# Replacements in an antibody Fv against acyl carrier protein

Target, acyl carrier protein: MVFEKVKEIIVDQLGVDEEEITLETTFEDLGVDSLDLFQIVIEIEESFNIKIENAEDIKSVKDAVEFIEAQK

Starting Fv, heavy and light variable domains: VH: QVQLVQSGAEVKKPGASVKVSCKAFGYTFTSYGIHWVRQAPGQGLEWVGWIRPKSGRTNYAQKFQGRVTMTRDTSISTAYMELSRLRSDDTAVYYCARDRGRYHSLAIWGQGTMVTVSS VL: DIQMTQSPSSVSASVGDRVTIACRASESIVIALNWYQQRPGKAPQLLIYAADNLQSGVPSRFSGSGSGTDFTLTINSLQPEDFATYYCQQFLRKPFTFGGGTKLEIK

Structure prediction before any mutation:
């Protein structure tokens, strides 16, 4: 649910294969630069209608999913 | 040898629909996004939307939401854009373009398809 | 939507000149900016991506700079084939809007 939407966002932004994305996947593992991360965060904010104030604390897919779920 | 080849020019009446095709050559079709951009005669460029061919996921500019549908057939490496309820101000050249995969920077463009909407 | 404003709308210059074209975003786009060249009757071509990265096959006389809201395309030593219209485009937030274009005319 949240994980699947986050995975879609990452796949769309980075052009990586779905199989590369698990909860344990880090943005460093994916070779994400600061622009990539900024774009991913913006898409998450828009998709879930939330505000991410401390994007630097989001280092993995799991971090993103947990942050989103905490906002519910 | 990477290229995008689009279907030919179309003349349509107001209220009709048009479907433009965009066939990809020389690269792995599912690895890159396909964007659609239009240009009315004598005017600038306008982003219509994009599709990710692997998933089929799409995003459209709000202006076209409800009138545009972007699809693809991965077995023939072809993307499509269909625009319905045409009106005269939809007259434009419609381009398909491939991004760079990571960034939405349109590195490869089709030749364009002129769509003319006239009564 | 993020608005992209280009200036000037047109410019005339001579072969060998240095030309600069400006693009301003209505809000920060970080470095998420592309530059395209469109020759008359042709599809656009990518020149610069992510503010300052030269696309493969583009002559080194083209360069880009800027971040945030203010961006510049520079053409050093203008050539006759550079007669074209130039567009900027932001790719930070959908819709990925274009500037209005700058027409470069060679004297």
């Amino acid at each position: 649910m949240v994980f699947e939407k986050v995975k879609e966002i990452i796949v769309d932004q980075l052009g990586v294969d779905e199989e590369e994305i698990t909860l344990e996947t880090t943005f460093e593992d994916l070779g994400v630069d600061s622009l990539d991360l900024f774009q991913i965060v913006i898409e998450i904010e828009e998709s879930f209608n939330i505000k991410i104030e401390n994007a630097e604390d989001i280092k993995s897919v799991k971090d993103a999913v947990e942050f989103i779920e905490a906002q519910k | 040898q990477v290229q995008l080849v689009q279907s030919g020019a179309e003349v349509k009446k107001p209220g009709a629909s048009v479907k433009v095709s965009c066939k990809a050559f020389g690269y792995t079709f599912t690895s890159y996004g396909i964007h659609w951009v239009r240009q009315a005669p004598g005017q600038g460029l306008e982003w219509v939307g994009w599709i990710r061919p692997k998933s089929g996921r799409t995003n459209y500019a709000q202006k076209f939401q409800g009138r545009v549908t972007m699809t693809r057939d991965t077995s023939i490496s072809t993307a499509y854009m269909e625009l319905s309820r045409l009106r005269s101000d939809d007259t434009a050249v419609y381009y398909c373009a491939r991004d760079r995969g990571r960034y939405h920077s349109l590195a490869i463009w089709g030749q364009g398809t002129m769509v003319t909407v006239s009564s | 939507d993020i608005q992209m404003t280009q200036s000037p709308s047109s410019v005339s210059a001579s072969v060998g000149d240095r030309v600069t074209i400006a693009c301003r975003a209505s809000e920060s786009i970080v470095i998420a900016l592309n530059w395209y060249q469109q020759r008359p009757g042709k599809a656009p071509q990518l020149l610069i991506y992510a503010a300052d990265n030269l696309q493969s096959g583009v002559p080194s006389r083209f360069s880009g700079s800027g971040s945030g809201t203010d961006f510049t395309l520079t053409i050093n030593s203008l050539q006759p084939e550079d007669f074209a219209t130039y567009y900027c485009q932001q790719f930070l937030r959908k819709p990925f809007t274009f500037g209005g274009g700058t027409k470069l005319e060679i004297k």

The site is a largely helical, strongly acidic surface with a hydrophobic strip formed by target Leu35, Phe38 and Ile42. In the starting design, heavy CDR-H2 faces target Asp12 and Asp17, and heavy CDR-H3 reaches target Leu14, Gly31, Asp33 and Asp36. Light CDR-L1 and CDR-L3 cover the strip, and CDR-L3 also pairs with target Glu43 and Glu46.

Every structure and every verdict on binding here comes from computation, and none from measurement. Residues are numbered sequentially along each chain, without an antibody numbering scheme.

## Heavy Ser105 to Asn

There is reason to expect that heavy Ser105 to Asn makes binding stronger than in the starting design. Neither residue keeps a lasting contact with the target from this CDR-H3 position, but nearby heavy Tyr103 now packs against target Asp36. The benefit may therefore be indirect, through the shape of the loop. This variant becomes the running best.

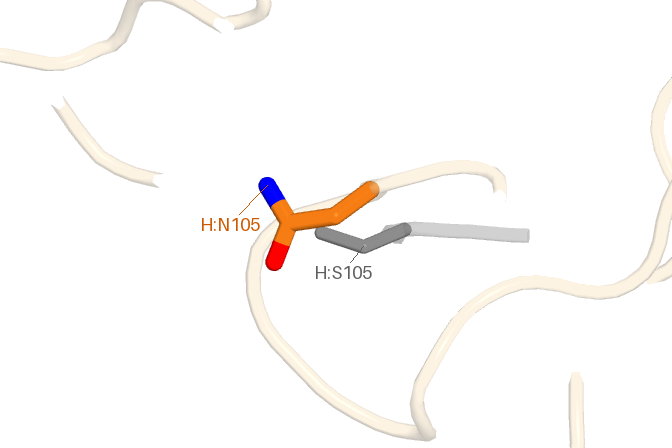
Heavy Ser105 to Asn, with the old side chain in gray and the new one in orange; target residues, blue in the close-ups, are too distant to appear here. Each close-up shows one of several predicted models, with close polar atoms joined by dashes; some don't hold up in repeat predictions, and the text doesn't count them.

## Heavy Tyr103 to Lys

Should heavy Tyr103 to Lys be adopted, the target is predicted to be held about as tightly. In CDR-H3, the tyrosine hydrogen-bonds to target Asp33 and lies against target Asp33, Leu35 and Asp36. Lysine forms salt bridges with those aspartates and still touches the leucine. Heavy Arg102 adds a hydrogen bond to the backbone of target Leu30, and light Ala32 meets target Leu35. These gains may only offset the loss of the ring and the cost of taking charges out of water. The running best keeps tyrosine.

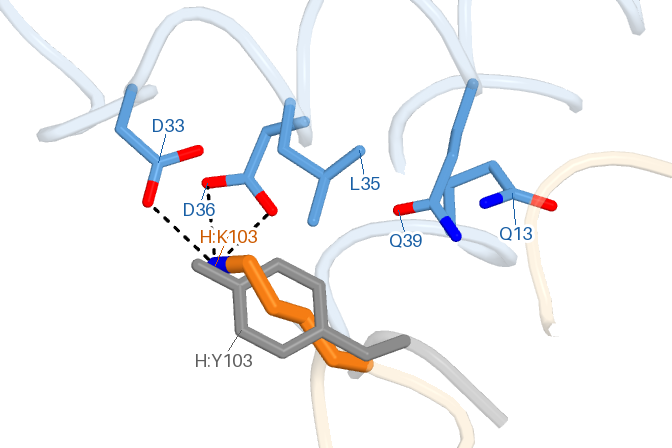
Heavy Tyr103 to Lys, beside target Gln13, Asp33, Leu35, Asp36 and Gln39.

## Heavy Arg57 to Lys

Heavy Arg57 to Lys is a probable impairment to predicted binding. In the running best, this CDR-H2 arginine rests against target Glu8 and Asp12 and forms salt bridges with them. Lysine keeps only the bridge to target Asp12, which heavy Arg52 now also pairs with. Since the charge is unchanged, the likely difference is arginine's broad guanidinium group, which can span neighboring acids. Arginine stays.

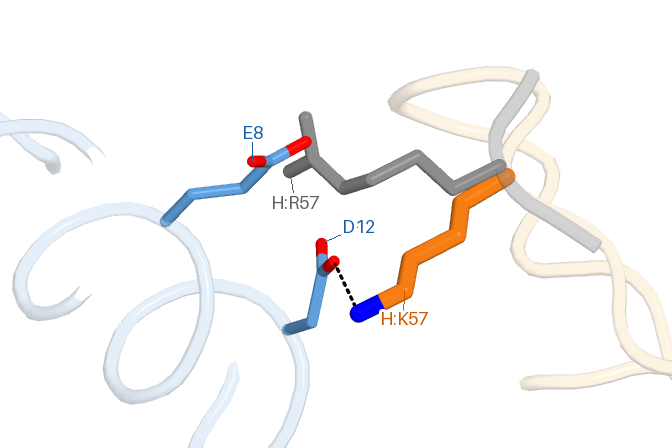
Heavy Arg57 to Lys, with target Glu8 and Asp12.

## Light Lys94 to Tyr

Modeling suggests that, with light Lys94 to Tyr, the binder loses affinity. The CDR-L3 lysine forms a salt bridge with target Glu43. Tyrosine substitutes a hydrogen bond and leans on target Glu43 and Glu46, while heavy Arg52 takes up a bridge to target Glu43. Packing is lost between heavy Arg102 and target Leu14, and between light Arg93 and target Ile42. A neutral ring seems a poor exchange for a charge beside these acids, and the variant is dropped.

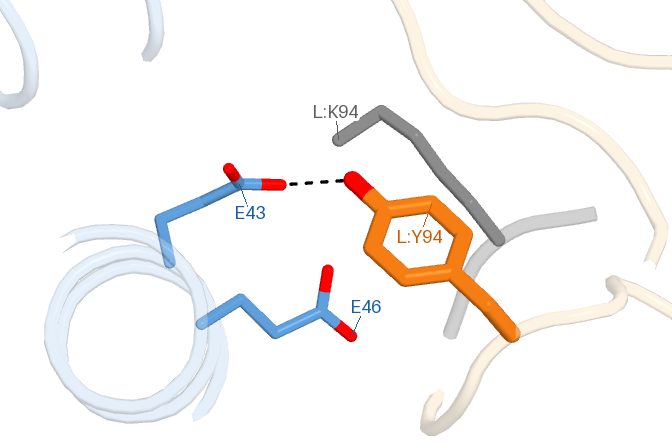
Light Lys94 to Tyr, with target Glu43 and Glu46.

## Heavy His104 to Phe

Heavy His104 to Phe is expected to make binding neither appreciably stronger nor weaker. The CDR-H3 histidine only grazes target Gln13 and Gln39. Phenylalanine settles against target Gln13 with no evident benefit, which suggests that one flat ring can stand in for another here. The running best is unchanged.

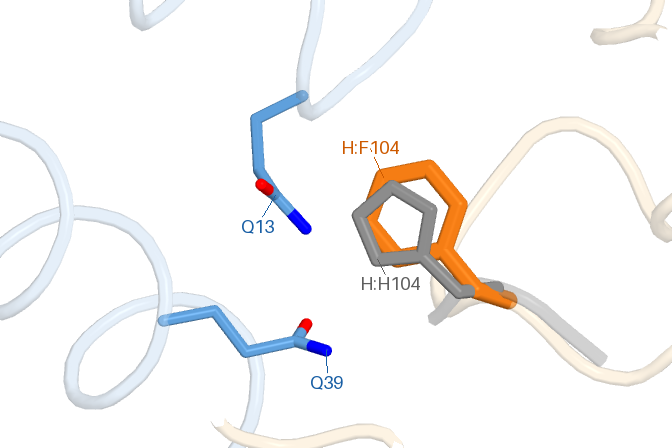
Heavy His104 to Phe, near target Gln13 and Gln39.

## Heavy Tyr103 to Ser

With heavy Tyr103 to Ser, the target is predicted to be held more weakly. Serine gives up the hydrogen bond to target Asp33 and the packing across target Asp33, Leu35 and Asp36, and merely brushes target Gln39. It is probably too short to reach the acidic patch, and a new hydrogen bond from the backbone of heavy Arg102 to target Gln13 does not compensate. The replacement is not kept.

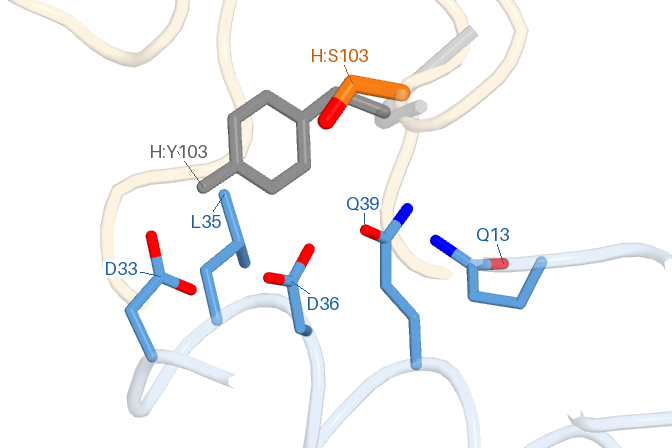
Heavy Tyr103 to Ser, among target Gln13, Asp33, Leu35, Asp36 and Gln39.

## Light Ile31 to Glu

For light Ile31 to Glu, the prediction is a probable improvement. The CDR-L1 isoleucine touches target Leu35, whereas glutamate finds no stable partner on the target. The contacts do not explain the gain, since a hydrophobic contact disappears and a negative charge is added near an acidic protein. Light Glu31 joins heavy Asn105 in the running best.

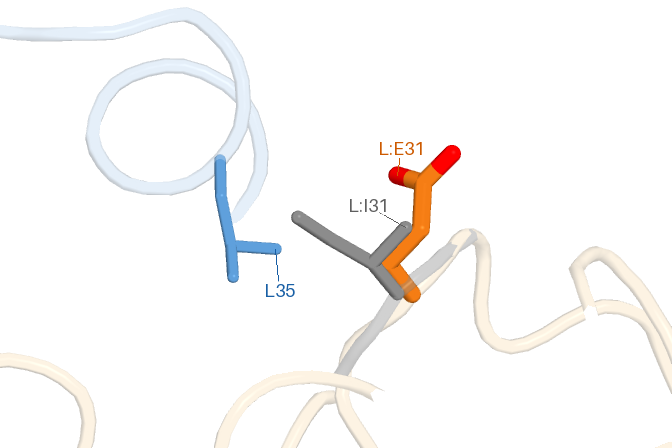
Light Ile31 to Glu, with target Leu35.

## Heavy Tyr103 to Arg

Modeling suggests that the binder roughly retains its affinity after heavy Tyr103 to Arg. Arginine exchanges the tyrosine's hydrogen bond and packing at target Asp33 and Asp36 for salt bridges, and stays against target Leu35. Its backbone also hydrogen-bonds to the backbone of target Gln13. Complementary charge alone is apparently not enough to outdo the ring, so tyrosine remains.

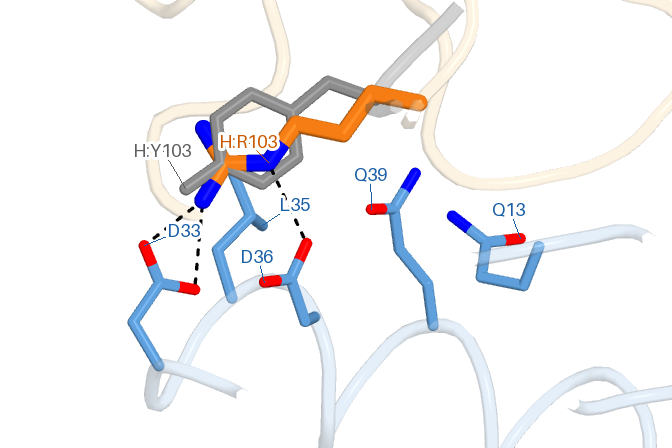
Heavy Tyr103 to Arg, beside target Gln13, Asp33, Leu35, Asp36 and Gln39.

## Heavy His104 to Leu

There is reason to expect that heavy His104 to Leu makes binding much weaker. Of histidine's glancing contacts with target Gln13 and Gln39, leucine keeps only the latter, and heavy Tyr103 no longer packs against target Asp36. These changes are small for so large a loss. Because phenylalanine is tolerated, a flat ring may support the loop in a way that a branched side chain cannot. Histidine is retained.

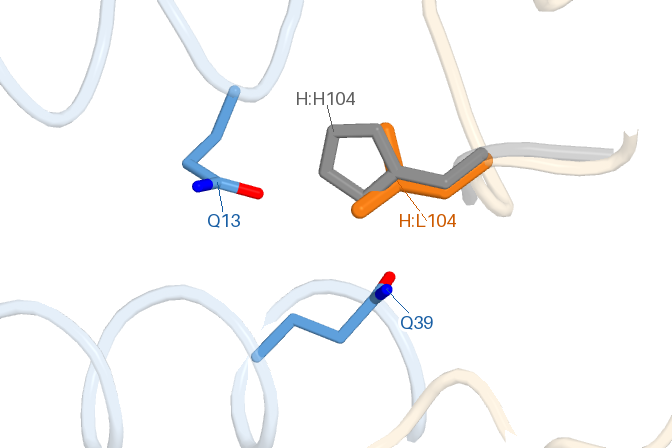
Heavy His104 to Leu, near target Gln13 and Gln39.

## Heavy Arg102 to Tyr

Should heavy Arg102 to Tyr be adopted, the predicted hold on the target is far weaker. This CDR-H3 arginine lies against target Leu14, hydrogen-bonds to the backbone of target Gly31 and forms a salt bridge with target Asp36. The tyrosine variant cannot be placed reliably on the target, so its contacts are unknown. A rigid, neutral ring is unlikely to reproduce arginine's combination of reach and charge. The variant is set aside.

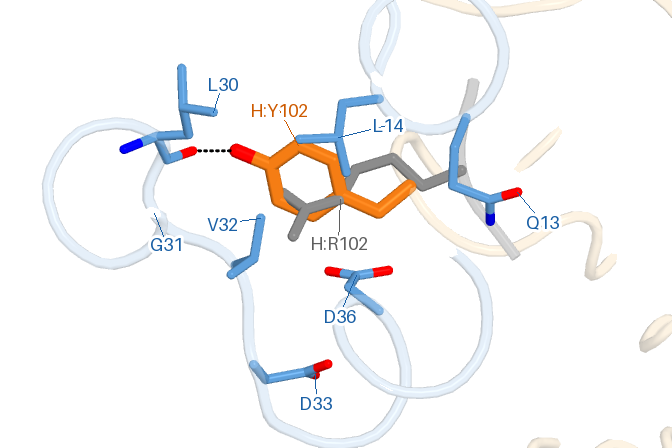
Heavy Arg102 to Tyr, with target residues including Leu14, Leu30, Gly31 and Asp36.

## Heavy Tyr103 to Lys, with light Glu31 present

Heavy Tyr103 to Lys, made on the running best that carries light Glu31, is a probable improvement in computed binding. Lysine again trades the ring's hydrogen bond for salt bridges to target Asp33 and Asp36, and now packs against target Asp36 as well as Leu35. Heavy Arg102 gains hydrogen bonds to the backbone of target Leu14 and Leu30, and light Ala32 reaches target Leu35. Heavy Arg57 loses its bridge to target Glu8.

The same replacement was neutral before light Glu31 arrived, so its value appears to depend on the background. A closer fit of CDR-H3 may contribute, though the contacts do not show how the glutamate would cause it. Heavy Lys103 is carried forward.

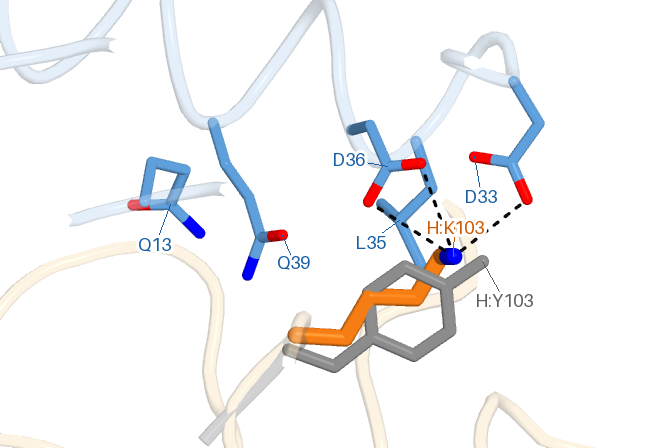
Heavy Tyr103 to Lys, with target Gln13, Asp33, Leu35, Asp36 and Gln39.

## Heavy Arg57 to His

In the model, heavy Arg57 to His costs the binder affinity. Arginine lies along target Glu8 and Asp12 and forms a salt bridge with the latter. The shorter, mostly neutral histidine touches and hydrogen-bonds to target Asp12 alone, and heavy Arg102 loses its bond to the backbone of target Leu14. Together with the lysine result, this suggests that both the charge and the shape of arginine matter. The running best stands.

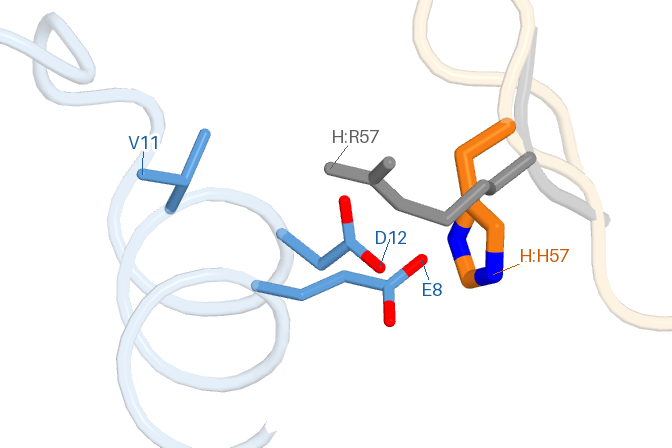
Heavy Arg57 to His, with target Glu8, Val11 and Asp12.

## Heavy Lys103 to Asn

Heavy Lys103 to Asn can be expected to weaken binding. Asparagine hydrogen-bonds to target Asp36 and Gln39, but gives up lysine's salt bridges and its packing against target Leu35 and Asp36. Heavy Arg102 loses its bond to the backbone of target Leu14, while heavy Arg52 gains a bridge to target Asp12. Like serine, asparagine seems too short to cover this patch. Lysine stays.

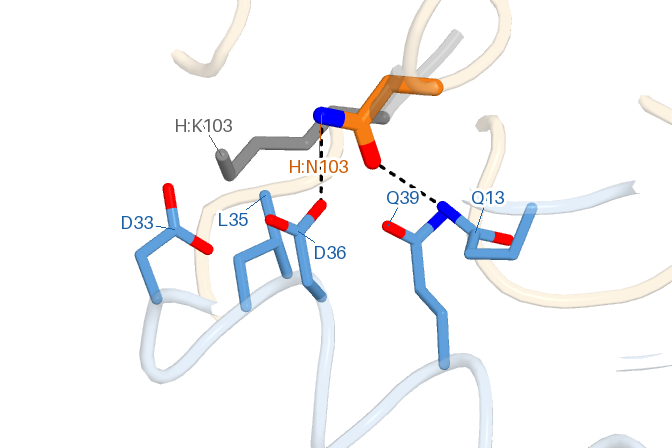
Heavy Lys103 to Asn, among target Gln13, Asp33, Leu35, Asp36 and Gln39.

## Light Lys94 to Tyr, with light Glu31 and heavy Lys103 present

If light Lys94 to Tyr is adopted in this background, the target is predicted to be held far more weakly. The salt bridge to target Glu43 disappears, and this time tyrosine only skims target Gln13 and Glu43. Heavy Trp50 and Lys103 lose their packing against target Asp12 and Asp36, respectively, and heavy Arg102 loses its bond to the backbone of target Leu14. The light-chain lysine may thus help seat the heavy chain too, and it is kept.

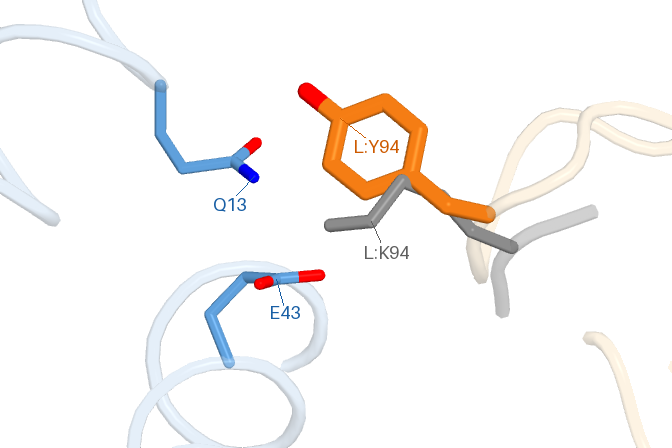
Light Lys94 to Tyr, with target Gln13 and Glu43.

## Heavy Arg102 to Gln

For heavy Arg102 to Gln, the prediction is a probable impairment, and a large one. Arginine now hydrogen-bonds to the backbone of target Leu14, Leu30 and Gly31, pairs with target Asp36 and packs against target Leu14. Glutamine preserves only that packing, and heavy Lys103 stops packing against target Asp36. A shorter, neutral amide apparently cannot replace the guanidinium group in this network. The replacement is dropped.

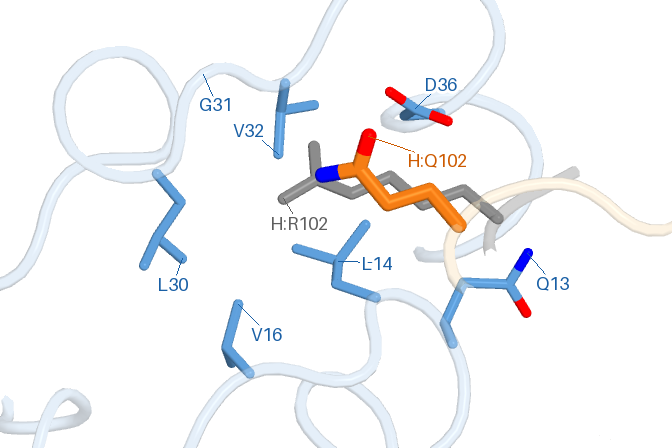
Heavy Arg102 to Gln, with target residues including Leu14, Leu30, Gly31 and Asp36.

## Heavy Arg102 to Ser

Modeling suggests that, with heavy Arg102 to Ser, the binder loses a great deal of affinity. Serine still touches target Leu14, but the backbone hydrogen bonds and the salt bridge are gone. Heavy Arg57 regains its bridge to target Glu8 and light Val30 meets target Leu35, without making up the difference. This again points to arginine's polar contacts as its main contribution, and arginine is retained.

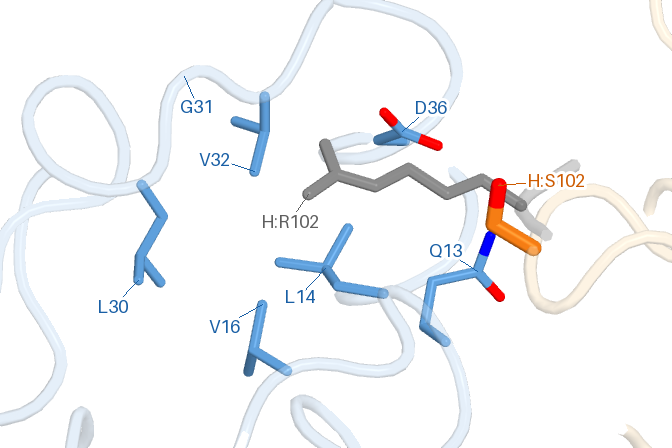
Heavy Arg102 to Ser, near target residues including Leu14, Leu30, Gly31 and Asp36.

## Light Leu92 to Asp

There is reason to expect that light Leu92 to Asp makes binding far weaker. The CDR-L3 leucine rests on target Ile42 in the hydrophobic strip. No trustworthy arrangement of the complex emerges with aspartate, so the explanation is tentative: it removes a nonpolar contact and puts a negative charge near target Glu43 and Glu46. The running best keeps leucine.

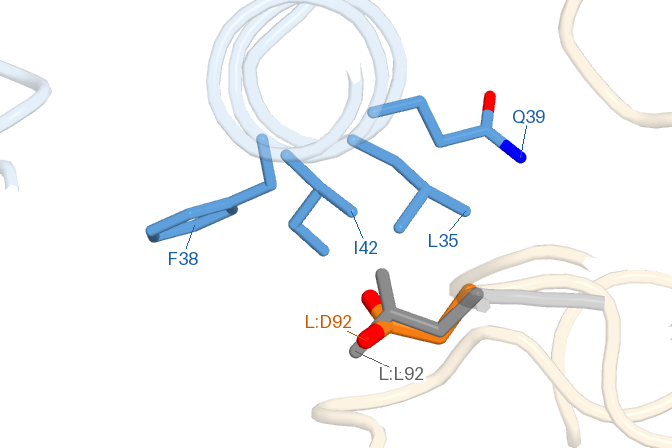
Light Leu92 to Asp, laid onto the earlier design's pose, with target Leu35, Phe38, Gln39 and Ile42.

## The resulting design

The overall best carries heavy Ser105 to Asn, light Ile31 to Glu and heavy Tyr103 to Lys. It is predicted to bind far better than the starting design, and its interface is modeled with confidence.

Final Fv: VH: QVQLVQSGAEVKKPGASVKVSCKAFGYTFTSYGIHWVRQAPGQGLEWVGWIRPKSGRTNYAQKFQGRVTMTRDTSISTAYMELSRLRSDDTAVYYCARDRGRKHNLAIWGQGTMVTVSS VL: DIQMTQSPSSVSASVGDRVTIACRASESIVEALNWYQQRPGKAPQLLIYAADNLQSGVPSRFSGSGSGTDFTLTINSLQPEDFATYYCQQFLRKPFTFGGGTKLEIK

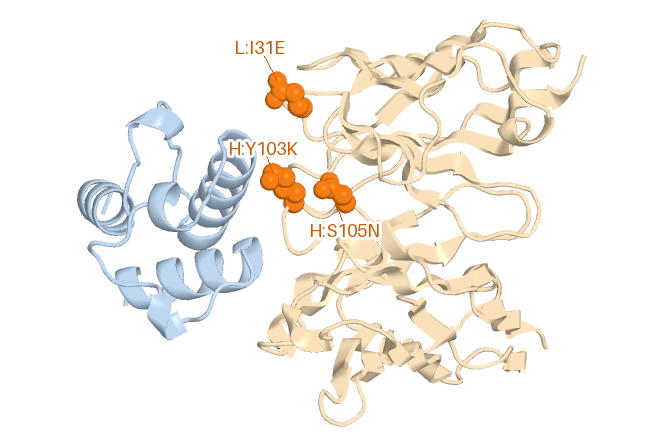
The whole final complex, with the target in pale blue, the binder in pale orange and the side chains that differ from the start as orange spheres.

## What this target wants from a binder

The predictions favor long, positively charged side chains facing the target's acids. Heavy position 102 needs arginine, which engages both the target backbone and target Asp36; tyrosine, glutamine and serine all bring large predicted losses. Heavy position 57 favors arginine over lysine or histidine beside target Glu8 and Asp12, and light position 94 favors lysine over tyrosine at target Glu43.

Heavy position 103 favors a side chain long enough to span target Asp33, Leu35 and Asp36. Tyrosine and arginine serve, lysine does better once light Glu31 is present, and short polar residues are best avoided.

Over the hydrophobic strip, the predictions favor keeping leucine at light position 92 and avoiding aspartate there. Light Val30, Ala32, Phe91 and Arg93 also cover the strip, though their alternatives are untested.

Positions with little direct contact matter as well. The predictions favor a flat ring over leucine at heavy position 104, asparagine at heavy position 105 and glutamate at light position 31.